The target is the PRC barrel domain of ribosome maturation factor RimM from Borreliella afzelii.

Target sequence: EGEYYLGKLIGYTIVNDNRKLGEVVAFFEYLNNVFLEVKVGIKFFFIPFLSIYIGNIDAREKTIELKVLDLL

Starting nanobody, numbered sequentially along the chain: QVQLVESGGGLVQAGGSLRLSCAASGFTFFIAVMGWYRQAPGKQRELVAAIYLFGKTDYGDSVKGRFTISRGNAKNTVYLQMNSLSVEDTAVYYCARGNGIPRESRDERDYAYWGQGTQVTVSS

Predicted structure:
């Protein structure tokens, strides 16, 4: 049993430079890495949940900053 | 720098088999979405096979059941085993890596990095 704030991130908007890029629809672990599943239009992508990719998480605005655009 | 180098192409008789390899470098291989595409003269480039993050695979309709994509993460290499080859399989075969980590994609626009290609020629 662990403390998971990751479930609260479902529904958050992925943003970069104030531009909406997509929405978190799920998360999961694979090979000891956590991934967010993100819907972008009609397509789905994975983002590793790592600080080199993930910036500010704003619980009030329900946004997650993506540092690197070439993931989506 | 991302590099993808295909090998294993050549001339083969119809009904034969061939195994293509794509040596990859410059990125974290085990999380990458990898694909094989091909282009015959005068035709558009088309999906042959893709292998996704969790081992799920996808195939073009014309090769399903005859071709198998696999990866060797220890060797940073993706493979395409091609069986029961016919003249219609003659093409330049390209290895490609996905742009980001799409859950799945048959659209070549979702692949940002491409190798130089290897020629496969099937004689009757």
């Amino acid at each position: 049993e662990g403390e998971y704030y990751l479930g609260k991130l479902i529904g958050y908007t992925i943003v970069n430079d104030n531009r909406k890029l997509g929405e978190v629809v799920a998360f999961f672990e694979y090979l000891n890495n956590v991934f967010l599943e993100v819907k972008v239009g009609i397509k789905f992508f994975f983002i590793p949940f790592l600080s080199i990719y993930i910036g500010n998480i704003d619980a009030r605005e329900k946004t997650i900053e993506l540092k690197v655009l070439d993931l989506l | 720098q991302v590099q993808l180098v295909e090998s294993g192409g050549g001339l083969v008789q119809a009904g034969g088999s061939l195994r293509l390899s794509c040596a990859a470098s410059g990125f974290t291989f085990f999380i990458a979405v990898m694909g094989w595409y091909r282009q015959a003269p005068g035709k558009q480039r088309e999906l042959v096979a893709a292998i996704y993050l969790f081992g799920k695979t996808d195939y073009g309709d014309s090769v399903k059941g005859r071709f198998t994509i696999s990866r060797g993460n220890a060797k940073n290499t993706v493979y395409l085993q091609m069986n029961s080859l016919s003249v219609e399989d003659t093409a330049v075969y390209y290895c490609a890596r996905g742009n980001g980590i799409p859950r799945e994609s048959r659209d070549e626009r979702d692949y940002a990095y491409w190798g130089q290609g290897t020629q496969v020629t099937v004689s009757s």

All structures and binding effects here are computed predictions, not measurements.

## Trial 1: R103→L

Consider R103→L in the binder's CDR3 loop. Does it raise, lower or preserve predicted binding? It lowers it sharply.

In the starting design, R103 forms a salt bridge with target E37, lies against F44 and F46, and makes a backbone hydrogen bond to F44. Leucine is shorter and uncharged, so it cannot supply the salt bridge, and the variant has no reliably modelled position on the target.

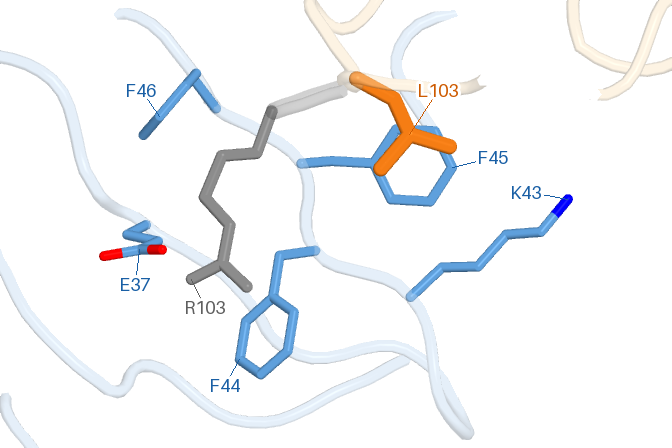
R103→L overlaid on the earlier pose near target E37, F44 and F46, with the old side chain gray, the new one orange and target residues blue. Only one of the repeated predictions is pictured each time, with dashes for its possible hydrogen bonds; some don't hold up in repeat predictions, and the text doesn't count them.

## Trial 2: R103→W

Should we expect the R103→W variant to bind worse than the running best? Yes, it is predicted to bind worse.

Tryptophan offers a broad ring that could in principle suit target F44 and F46, but it has no charge to pair with E37. No dependable binding mode emerges, suggesting that extra hydrophobic surface does not replace arginine.

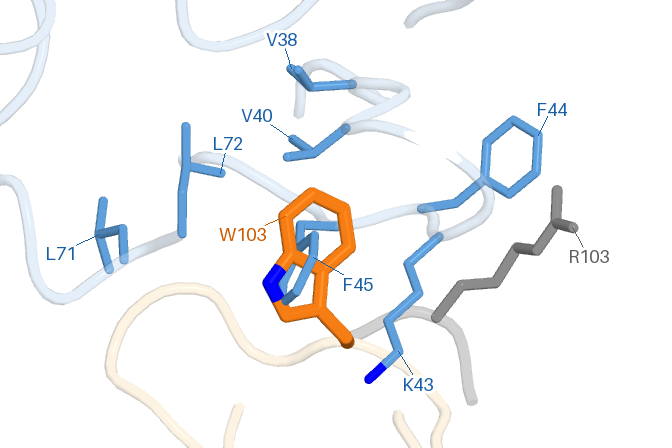
R103→W overlaid on the earlier pose, with target residues including K43, F44 and F45.

## Trial 3: R103→H

Would R103→H help or hurt the modelled interaction? It hurts a great deal.

Histidine can carry a positive charge, but it is mostly neutral at physiological pH and has much less reach than arginine. It probably cannot maintain the link to target E37, and its placement remains uncertain.

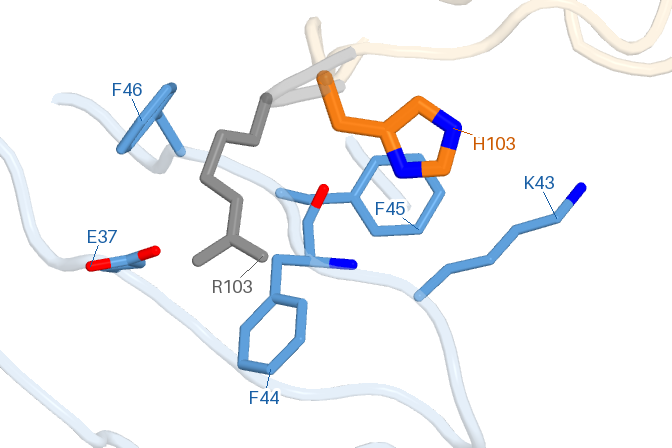
R103→H overlaid on the earlier pose beside target E37, F44 and F46.

## Trial 4: G100→E

How does G100→E compare with the running best? It is predicted to underperform by a wide margin.

G100 in CDR3 only grazes D70 and L71 in a target helix. Glutamate would bring bulk and a negative charge close to the acidic D70, while restricting the loop's backbone. Any of these could matter, but the modelled complex is too uncertain to distinguish them.

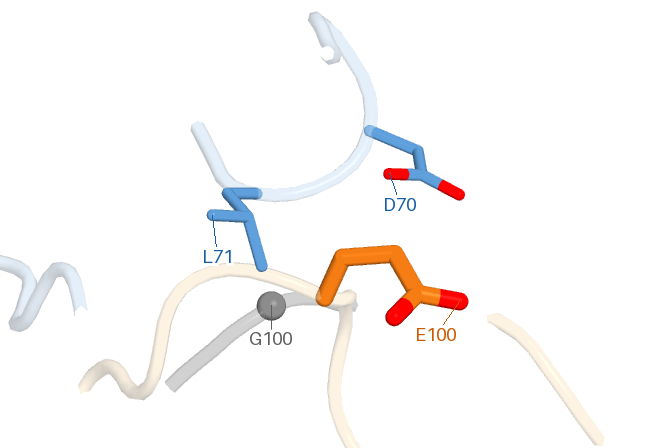
G100→E overlaid on the earlier pose near target D70 and L71.

## Trial 5: R103→Y

Is R103→Y tolerated without loss of predicted affinity? No, the loss is large.

Tyrosine's hydroxyl can form hydrogen bonds, but it cannot reproduce the salt bridge to target E37, and no convincing complex results. All four replacements fit the idea that this site needs arginine's combination of a charged tip and a long stem to rest against target F44 and F46.

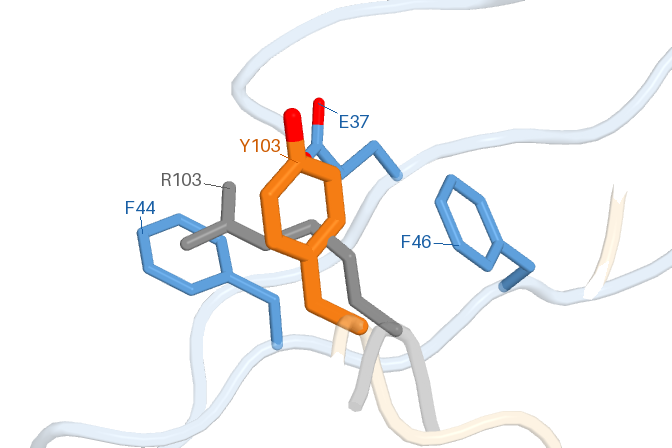
R103→Y with target E37, F44 and F46.

## Trial 6: F30→Y

Imagine a binder that differs from the running best only by F30→Y. How would its predicted affinity compare? It is roughly unchanged.

This CDR1 residue rests against L31 in a target loop. Tyrosine keeps that contact and adds a hydrogen bond to target N33, which may only repay the cost of taking the polar groups out of water. The starting design remains the running best.

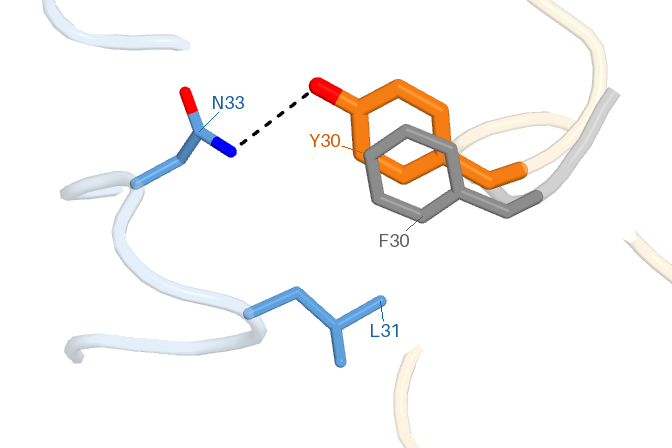
F30→Y with target L31 and N33.

## Trial 7: F54→G

Consider F54→G in CDR2. Does predicted binding rise, fall or hold? It rises, and this variant becomes the running best.

F54 sits against target F28, Y30 and F46, whereas glycine merely brushes F28 and Y30. Other contacts appear, however: binder L53 now reaches target F28, and binder F27 and I31 settle against target L72. The large ring may have kept its neighbours from seating well, despite making contacts of its own.

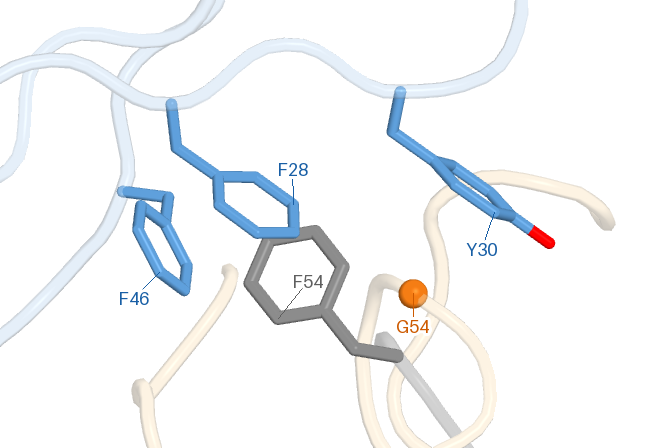
F54→G with target F28, Y30 and F46.

## Trial 8: G98→H

In deciding what to keep, should we expect G98→H to bind worse than the running best? Yes, the prediction is weaker binding.

G98 in CDR3 lightly touches target L72, while histidine skims F45 instead. Binder F27, I31 and R97 all lose their packing against L72. A side chain here may nudge the surrounding loops aside while gaining little in return.

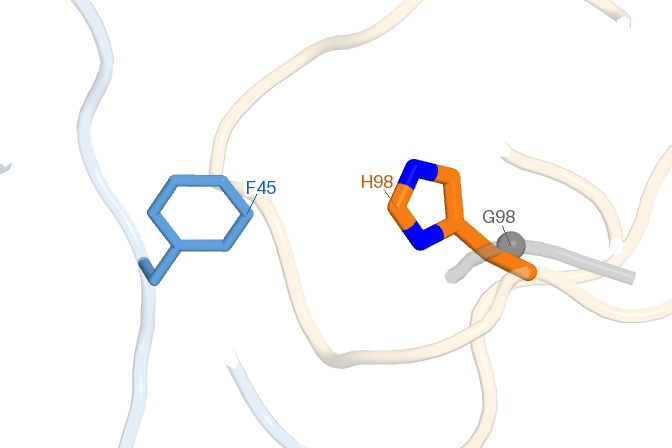
G98→H with target F45.

## Trial 9: I101→L and P102→T

Would I101→L together with P102→T help or hurt? The pair is predicted to hurt binding badly.

In CDR3, I101 makes a backbone hydrogen bond to target F46 and nestles against F46, P48 and L72, while P102 rests on F45. The variant cannot be placed with confidence. Changing one side chain's branching and removing its neighbour's rigid ring may disturb the pairing with the target strand, though this trial cannot divide the blame.

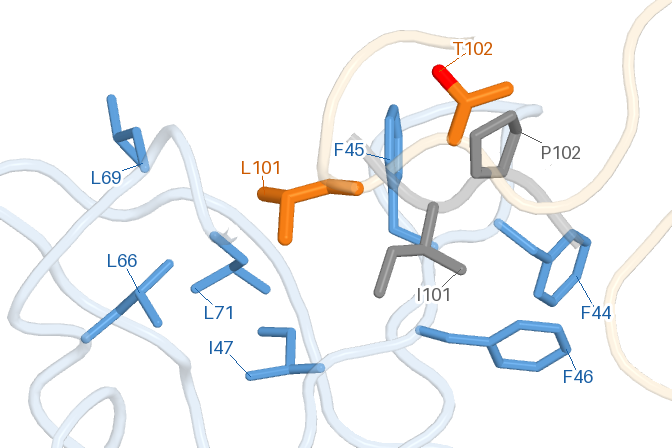
I101→L and P102→T with target residues including F44, F45 and F46.

## Trial 10: I101→V

How does I101→V measure up against the running best? It is predicted to fall far short.

Valine keeps the backbone hydrogen bond and packing with target F46 but, being one carbon smaller, gives up P48 and L72. Binder F27, I31 and R97 also lose their hold on L72. The backbone bond alone seems insufficient without a side chain that fills the adjoining hydrophobic space.

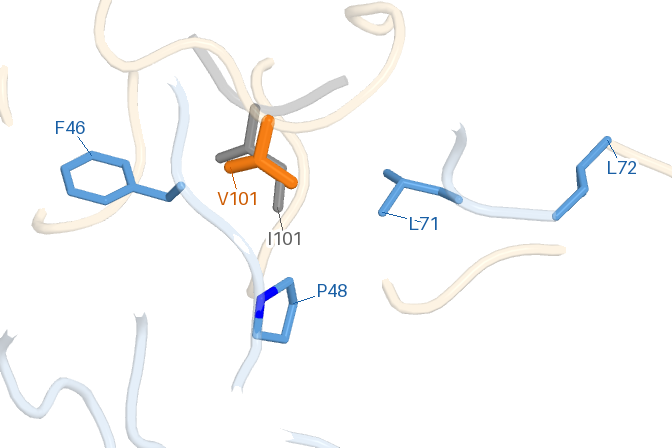
I101→V with target F46, P48, L71 and L72.

## Trial 11: L53→M

Can the binder take L53→M without losing affinity? No, its predicted affinity drops steeply.

L53 in CDR2 fits among four aromatic target residues, F28, Y30, F35 and F46. Methionine is also hydrophobic, but it is longer, unbranched and more flexible, and it yields no trustworthy binding arrangement. This patch probably responds to shape as well as hydrophobicity.

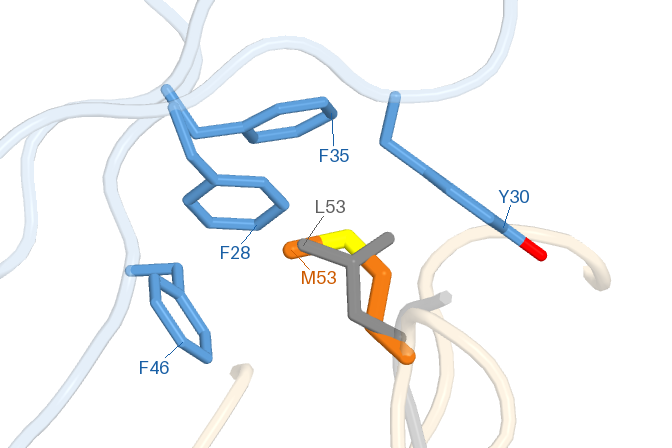
L53→M with target F28, Y30, F35 and F46.

## Trial 12: F30→S and I101→L

Picture the running best with both F30→S and I101→L. How would its affinity compare? It is predicted to be lower.

Binder F30 by now only skirts target Y30, L31 and N33, and serine retains faint contact with the first two. L101 keeps isoleucine's partners and backbone hydrogen bond and adds target F35, while binder F27 loses its packing on target L72. These contacts do not clearly explain the decline, and neither edit is tested alone.

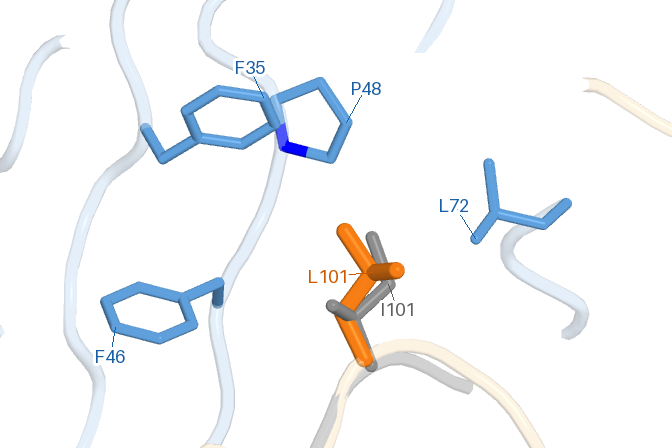
I101→L with target F35, F46, P48 and L72.

## Trial 13: I31→W and L53→F

Take I31→W in CDR1 with L53→F in CDR2. Do they raise, lower or preserve predicted binding? They lower it greatly.

W31 keeps target F35 and trades L72 for P48, while F53 meets the same four aromatics as leucine. Binder G100 gains a backbone hydrogen bond to target D70, but binder F27, R97 and I101 lose their packing against L72. Two larger rings may alter how the binder sits, with the share due to each unknown.

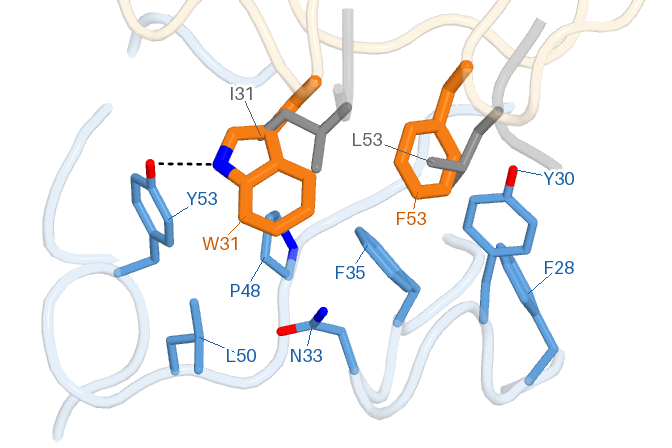
I31→W and L53→F with target residues including F28, Y30, F35 and P48.

## Trial 14: T28→V

Is the T28→V variant expected to bind worse than the running best? Yes, far worse.

T28 in CDR1 has only glancing contact with target L72, and valine makes no consistent contact at all. The binder shifts on the target, and its F27, I31 and R97 come away from L72. Since valine is about the size of threonine, the missing hydroxyl may have helped to shape the loop.

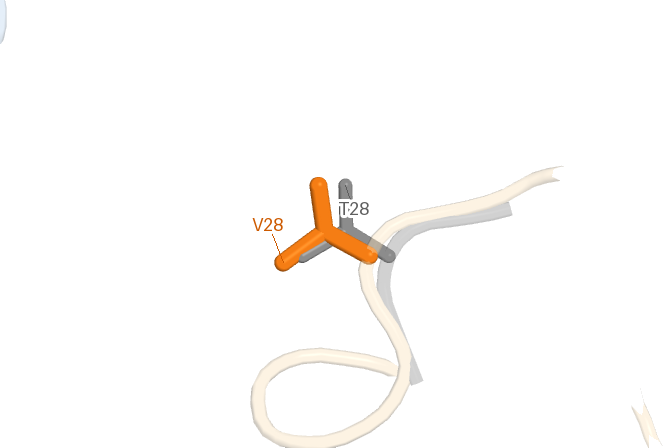
T28→V, with no target residue close enough to be drawn.

## Trial 15: L53→I

Does L53→I help or hurt predicted binding? It hurts severely.

Isoleucine contacts target F28, Y30, F35 and F46 just as leucine does, so the partners alone do not explain the result. Moving the branch closer to the backbone may spoil the finer fit, consistent with the methionine and phenylalanine variants also faring poorly.

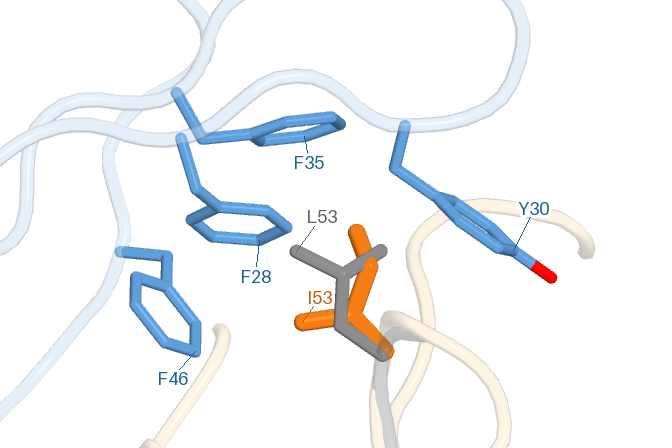
L53→I with target F28, Y30, F35 and F46.

## Trial 16: G98→L

Weigh G98→L against the running best. How does it perform? Much worse, according to the prediction.

Leucine loses glycine's light touch on target L72 and finds no lasting partner. Binder F30 gains packing against target N33, but binder F27, I31 and R97 lose theirs on L72, as they do with histidine. Both results suggest that position 98 has little room for bulk or needs glycine's backbone freedom.

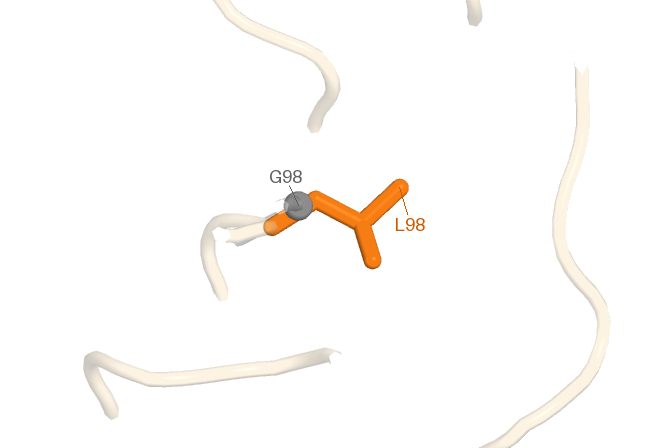
G98→L, with no target residue near enough to be shown.

## Trial 17: F30→S and N99→R

Are F30→S and N99→R tolerated together without loss of affinity? Yes, predicted affinity even improves, and both edits join the running best.

S30 stays in faint contact with target Y30 and L31 but leaves N33. In CDR3, N99 grazes target F45, whereas arginine grazes D70 and L72. Binder D107 also gains a salt bridge with target K43. That bridge and a positive charge near D70 may help, though neither edit can be credited alone.

Binder F27, I31 and R97 lose their packing on target L72 here too, so that loss by itself is an unlikely explanation for the earlier setbacks.

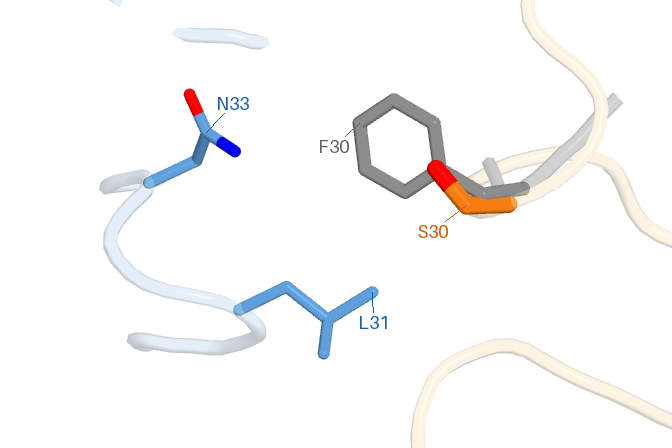
F30→S with target L31 and N33.

## Trial 18: G55→P

Suppose the only edit to the running best is G55→P. Where would its predicted affinity land? Higher, and the edit is carried forward.

G55 in CDR2 has no persistent contact with the target, and proline only just reaches target Y30. So light a contact hardly explains the gain. Proline restricts the backbone and may hold the loop in a shape that presents binder L53 to the aromatic patch.

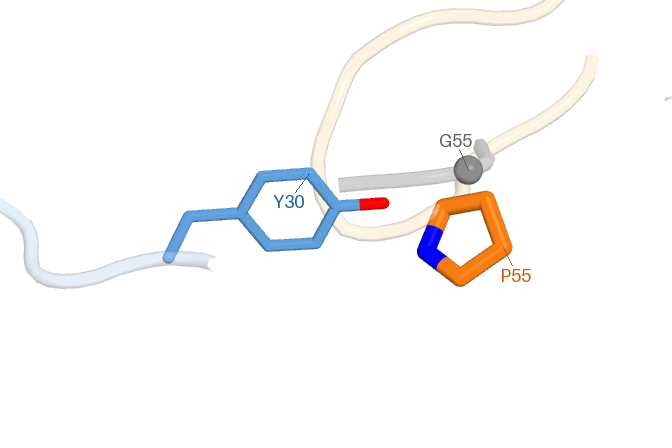
G55→P with target Y30.

## Trial 19: P102→A

Consider P102→A. Does it strengthen, weaken or preserve predicted binding? It weakens it drastically.

P102 lies against target F45, between the two binder residues that hydrogen-bond to the target's backbone. Alanine offers less surface and less rigidity, and gives no well-defined complex. This single edit suggests that losing proline could also have contributed to the decline with I101→L and P102→T.

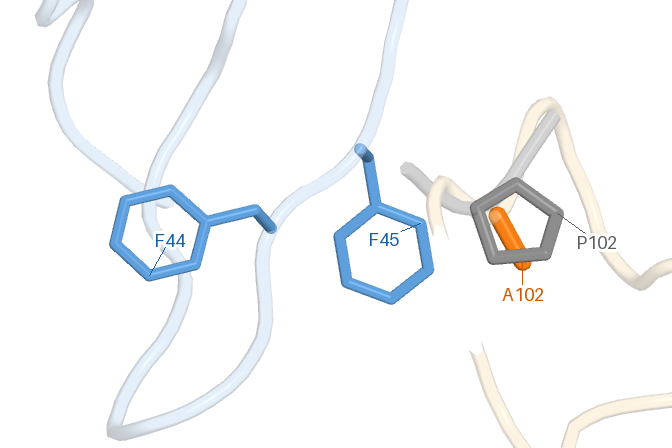
P102→A with target F44 and F45.

## The overall best design

The best design carries F30→S, F54→G, G55→P and N99→R. It is predicted to bind far better than the start, and its interface is modelled with confidence.

Final sequence: QVQLVESGGGLVQAGGSLRLSCAASGFTFSIAVMGWYRQAPGKQRELVAAIYLGPKTDYGDSVKGRFTISRGNAKNTVYLQMNSLSVEDTAVYYCARGRGIPRESRDERDYAYWGQGTQVTVSS

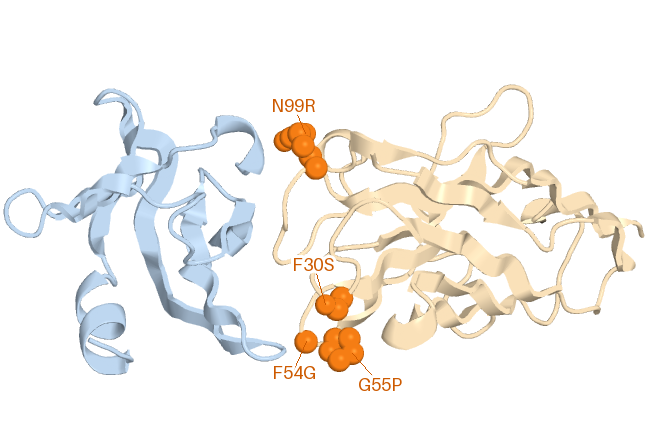
The final complex, with the target pale blue, the binder pale orange and the side chains that differ from the start as orange spheres.

## What this target wants

The predictions favor a CDR3 that pairs with the target strand from F44 to F46. Binder I101 and R103 supply the backbone hydrogen bonds, with a rigid P102 between them resting on target F45. Position 101 does best with isoleucine, which covers target F35, F46 and P48, and position 103 with arginine, which reaches E37. The binder's acidic D107 and D110 both pair with target K43.

On the target's aromatic patch, the predictions favor leucine at binder position 53, followed by glycine and proline, with binder I31 against target F35. Position 30 appears more forgiving, accepting tyrosine alone or serine alongside R99.

They argue against replacing R103 or P102, shortening I101, reshaping L53, or restoring a large ring at 54. Light contact is no promise of freedom either: the modelled binder does better keeping T28 and the glycines at 98 and 100, probably in part because they shape the loops that carry the interface.